The target was a CARD domain-containing protein from Hyloidea.

Target sequence: MADKLEDIRPELVKCCSEALILELLDDLRRQKILSKLEVESITQASTLRAEKCRQLINTVIGKGNYSCNVLLQKIREKDPALSENLGLTV

Starting nanobody, numbered sequentially along its chain: QVQLVESGGGLVQAGGSLRLSCAASGSIGSFYRMGWYRQAPGKQRELVAAINLFGELKYADSVKGRFTLSRDNAKNTVYLQMNSLKPEDTAVYYCNVLYRTYYWGQGTQVTVSS

Predicted complex (target, then binder):
Amino acid sequence: MADKLEDIRPELVKCCSEALILELLDDLRRQKILSKLEVESITQASTLRAEKCRQLINTVIGKGNYSCNVLLQKIREKDPALSENLGLTV
Amino acid sequence: QVQLVESGGGLVQAGGSLRLSCAASGSIGSFYRMGWYRQAPGKQRELVAAINLFGELKYADSVKGRFTLSRDNAKNTVYLQMNSLKPEDTAVYYCNVLYRTYYWGQGTQVTVSS
Repeated sequence: MADKLEDIRPELVKCCSEALILELLDDLRRQKILSKLEVESITQASTLRAEKCRQLINTVIGKGNYSCNVLLQKIREKDPALSENLGLTV
Repeated sequence: QVQLVESGGGLVQAGGSLRLSCAASGSIGSFYRMGWYRQAPGKQRELVAAINLFGELKYADSVKGRFTLSRDNAKNTVYLQMNSLKPEDTAVYYCNVLYRTYYWGQGTQVTVSS
């Protein structure tokens, strides 16, 4: 899963809205994938949406393949249009 | 920058088999989604089979059990094995690949005679 997330990283960073990032952070915190400190680090590291997205991706990759799969499934649930463009649907 | 070349079409009698190939040019990472569409004269282009980033497969209802999609990542090639062919399968078959944007092949004709 980490390899698949790496393959789509450039397009995800380009297209992931700030609203989607915040929704993903909320869900990943609720599921204990991210700690409160990690969520704060991602949101406070930069004002740039793209950098928040990069830090989200980097943090999730560092947690292993299960966490990467959870992130990808949450994107599929929350943003059907982005999911089509990333090939997360058939 | 991605070029797709379909091959393997032709004329076959009903009940026969064909294997379509789609070779992608270029050195790129994993395709996000790969598949085959077809278009018969006077009809809209329709999905035949696709495989997504997770390896999940989808087939049109009309081809389930008869067609099999597979891929060879080492050769950047996707295959469509078409068995138990019917005259209704007559169409131009297009390879379709998603990698940041959609790419289409030129099409290969499949003609199934009764």

All structures and binding changes here were predicted by computer, not measured in the lab.

The first variant replaced L with D at binder position 53, in CDR2, where leucine rested against target K4 and shared a backbone hydrogen bond with target G87. This binder was predicted to bind more weakly than the template (the best design so far, initially the starting nanobody). It had no reliable pose. Aspartate might have complemented the lysine's charge, but losing nonpolar surface probably mattered more.

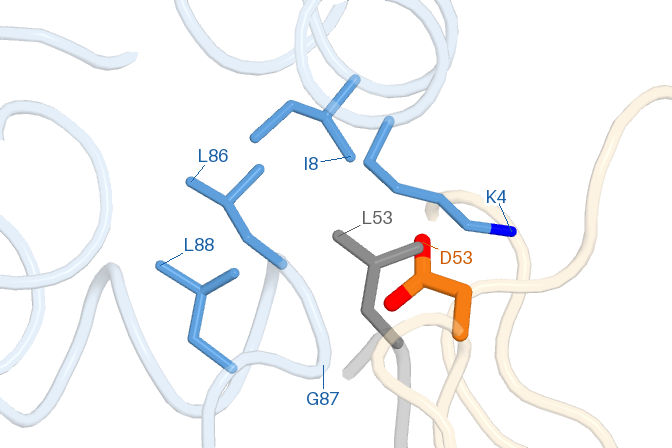
L to D at position 53, overlaid on the template's pose near target K4 and G87, with the old side chain gray, the new one orange and target residues blue. In every panel, a dashed line is a polar contact in that particular model; the text goes by what most predictions agree on, which may be fewer bonds.

Next came N to Y at position 52 and K to L at position 58. Both original CDR2 residues touched target V90, and the asparagine hydrogen-bonded to the backbone of target L88. Computationally, this variant bound very unfavorably compared with the template. Its placement was uncertain; tyrosine may have been too bulky, though neither replacement was isolated.

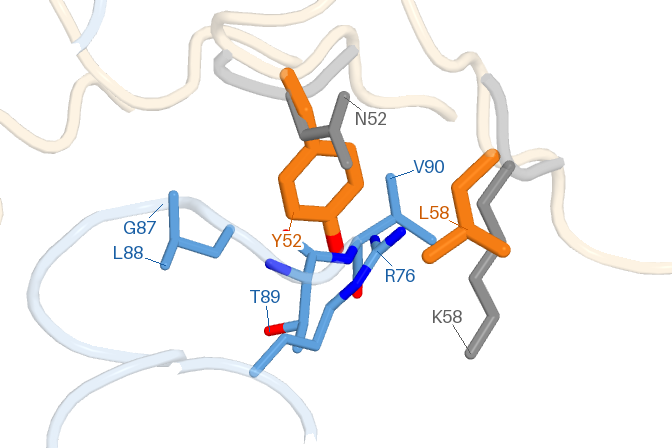
N to Y at position 52 and K to L at position 58, overlaid on the template's pose near target L88 and V90.

E to D at position 56 shortened the CDR2 side chain that formed a salt bridge with target R76. In the prediction, this variant seemed to bind far less strongly than the template. No dependable pose emerged. Since the charge was unchanged, the bridge likely needed glutamate's extra reach.

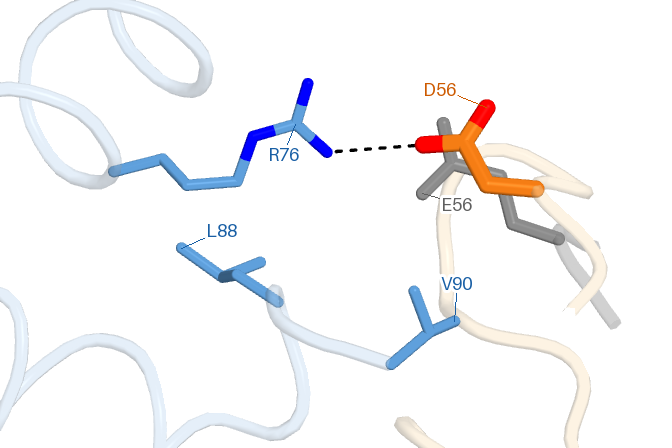
E to D at position 56, beside target R76, L88 and V90.

K to L at position 58 was then paired with L to I at position 98, in CDR3. The old residues touched target V90 and N85, respectively. The variant lost much of its predicted affinity and could not be placed reliably. Either the missing lysine or isoleucine's branching near the backbone could have been responsible.

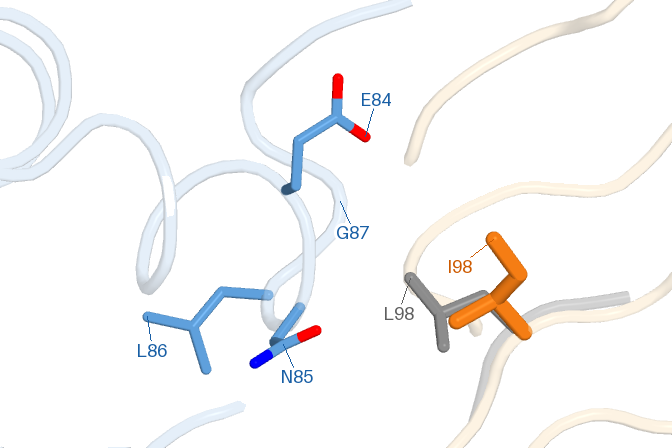
L to I at position 98, overlaid on the template's pose near target E84 through G87.

L to W at position 53 enlarged the side chain lying against target K4. Predicted binding against the template was about a tie, and the template stayed. Tryptophan still touched that lysine, but the backbone bond to target G87 disappeared. Elsewhere, binder R33 gained a hydrogen bond, while binder N52 lost one and F54 left target R76. Set beside the aspartate result, this suggested that position 53 preferred nonpolar surface.

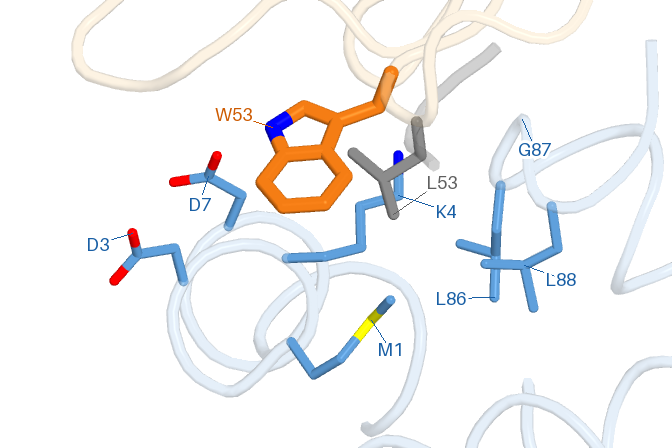
L to W at position 53, near target M1, K4 and G87.

Another variant combined R to Q at position 33, in CDR1, with L to S at position 98. The arginine formed a salt bridge with target E84, bonded to the backbone of T89 and touched V90; the leucine met target N85. This binder was expected to bind far more weakly than the template. Its contacts were unresolved, but lost charge and lost packing were both plausible causes.

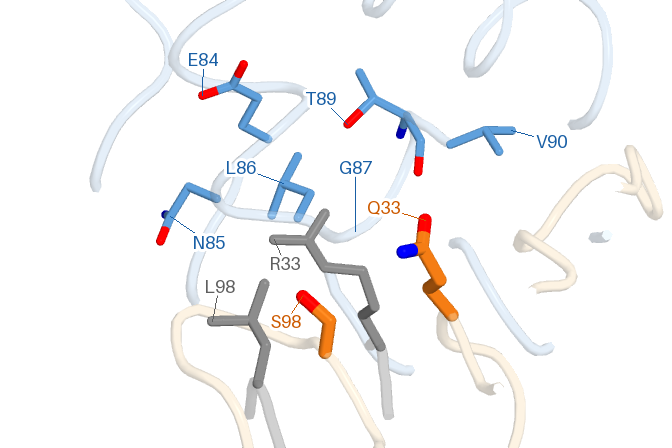
R to Q at position 33 and L to S at position 98, near target E84, N85 and T89.

Y to L at position 32 came with N to F at position 52. The CDR1 tyrosine lay against target I8 and L86, and the asparagine bonded to the backbone of target L88. Computationally, the variant compared very unfavorably with the template and had no trustworthy pose. Phenylalanine's ring could not supply that hydrogen bond, which perhaps contributed.

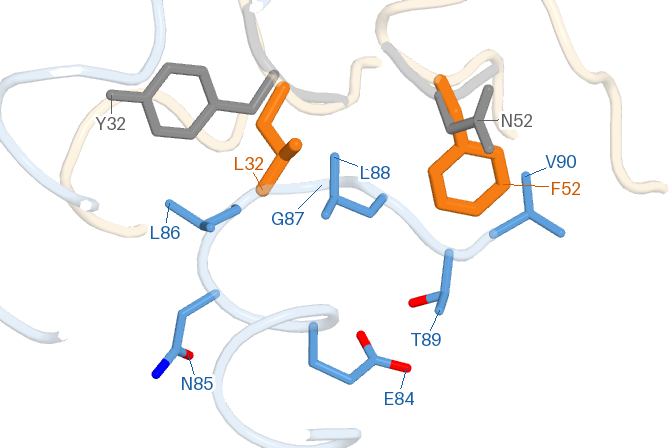
Y to L at position 32 and N to F at position 52, overlaid on the template's pose near target L86 and L88.

N to L at position 52 changed only the asparagine contacting target L88 and V90. The modelled variant appeared to bind much less strongly than the template, with no settled placement. Leucine is close to asparagine in size, so a compact polar group was probably needed against the target backbone.

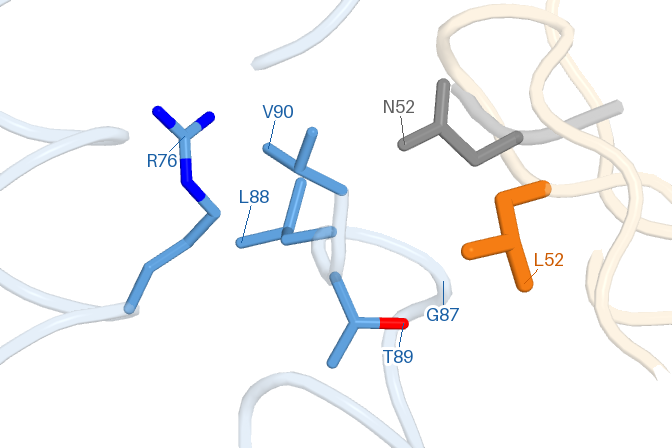
N to L at position 52, beside target L88, T89 and V90.

Y to R at position 32 exchanged the ring touching target I8 and L86 for a long, positive side chain. The variant gained predicted affinity and became the template. Arginine kept both contacts and added packing and a salt bridge with target E11, so reaching this extra residue likely helped.

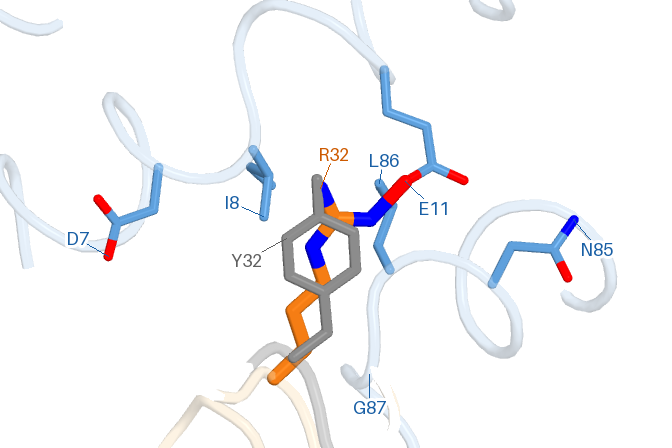
Y to R at position 32, near target I8, E11 and L86.

R to E at position 32 was combined with Y to F at position 102, in CDR3. The arginine paired with target E11, and the tyrosine hydrogen-bonded to target E84. In predicted binding, the template held a large advantage. No reliable pose was found; repulsion from target E11, loss of the tyrosine hydroxyl, or both might have been responsible.

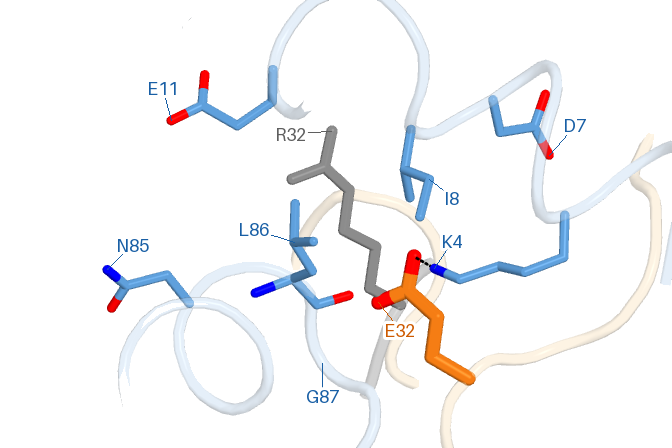
R to E at position 32, near target D7, I8 and E11.

R to W at position 32 came with F to L at position 54, in CDR2. The arginine contacted target I8, E11 and L86, and the phenylalanine touched target M1, L72, Q73, R76 and L88. This binder was predicted to bind more strongly than the template, and both replacements were carried forward. Tryptophan covered target D7, I8, E11 and L86, while leucine kept only target M1 and L88. Binder E56 also gained contact with target V90. Broad packing at position 32 may have offset the lost salt bridge, but neither replacement could be credited alone.

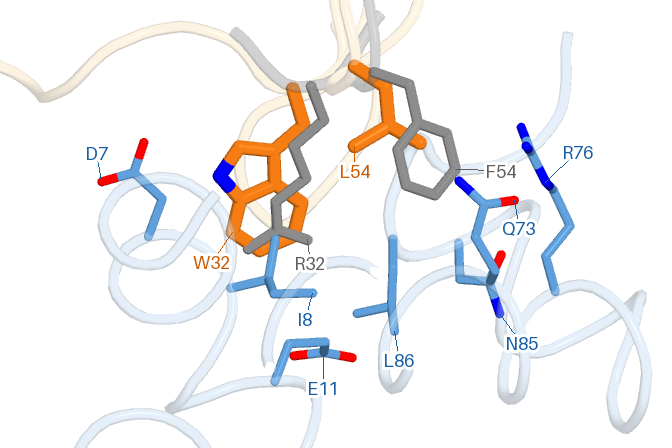
R to W at position 32 and F to L at position 54, with target D7, I8, E11 and R76.

I to K at position 28, in CDR1, and T to G at position 101, in CDR3, altered residues without consistent target contact. Computationally, the variant bound favorably compared with the template and took its place. Neither new residue steadily touched the target, and binder N52 and Y102 lost bonds to the backbones of target L88 and E84, respectively. The contacts did not explain the gain.

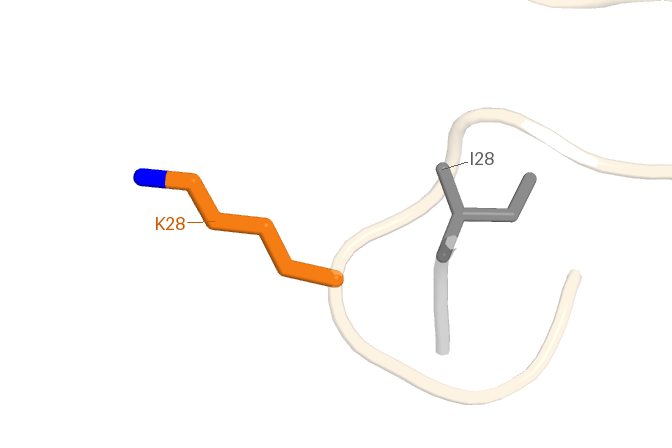
I to K at position 28, with no target residue near enough to show.

R to N at position 33 and E to Q at position 56 removed two charges. The arginine by now only grazed target E84, T89 and V90, while the glutamate bridged to target R76 and touched V90. As modelled, the variant seemed to bind far less strongly than the template. Both new residues made only glancing contact, and binder Y102 lost its bond to target E84. The missing salt bridge was a likely contributor.

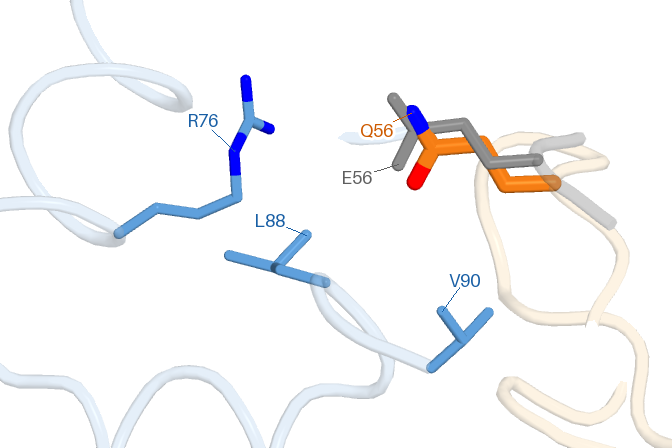
E to Q at position 56, beside target R76, L88 and V90.

E to Q at position 56 was also tried with L to N at position 98. The glutamate paired with target R76, and the leucine lightly brushed target E84 through G87. The variant's predicted affinity fell sharply. Glutamine hydrogen-bonded to target R76 and asparagine to the backbone of target G87. These neutral bonds apparently could not make up for the lost charge, the lost leucine, or both.

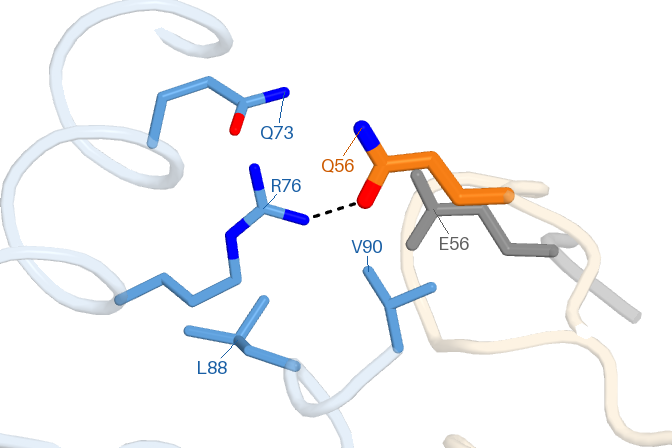
E to Q at position 56, near target Q73, R76 and V90.

L to E at position 54 and L to R at position 98 introduced two charges. The first leucine lay against target M1 and L88; the second skimmed target E84 through G87. The computed advantage went heavily to the template. The variant's pose was uncertain, but a charge beside nonpolar target side chains may have been costly.

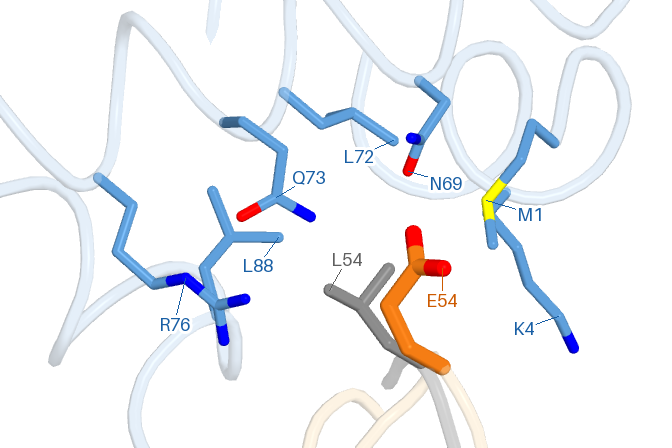
L to E at position 54, overlaid on the template's pose near target M1, R76 and L88.

R to Q at position 33 accompanied L to Q at position 53. The arginine made only faint contact, whereas the leucine rested on target K4, I8 and G87. This binder was predicted to bind much more weakly than the template. Binder Q33 bonded to the backbone of target T89, and binder Q53 made backbone-mediated bonds with target K4 and L86. Trading nonpolar packing for polar bonds may have hurt, as may losing the arginine.

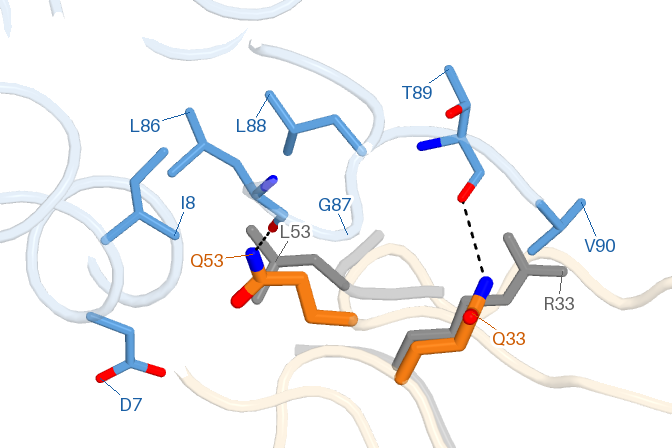
L to Q at position 53 and R to Q at position 33, near target I8, L86 and T89.

The best design carried K28, W32, L54 and G101, and was predicted to bind far better than the start, with a confidently modelled interface: QVQLVESGGGLVQAGGSLRLSCAASGSKGSFWRMGWYRQAPGKQRELVAAINLLGELKYADSVKGRFTLSRDNAKNTVYLQMNSLKPEDTAVYYCNVLYRGYYWGQGTQVTVSS

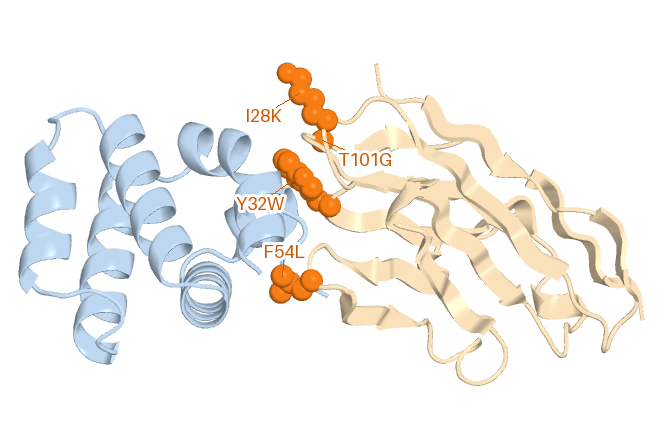
The final complex, with the target pale blue, the binder pale orange and side chains differing from the start as orange spheres.

Overall, the predictions favored a large side chain at binder position 32, tryptophan or arginine, spanning target I8, E11 and L86. In CDR2, they favored a compact, polar N52 against the target backbone around T89, nonpolar residues at position 53 (against target K4 and I8) and position 54 (against target M1 and L88), and a glutamate at position 56 reaching target R76. The best design also kept K58 against target V90 and Y102 bonded to target E84, along with its own R33 and L98; these four were replaced only in pairs of changes, always unfavorably, so their individual importance stayed uncertain. The predictions argued against hydrophobic residues at position 52, a shorter or neutral residue at position 56, and acidic residues at positions 32, 53 and 54, although only leucine at 52 and aspartate at 53 or 56 were disfavored as single replacements.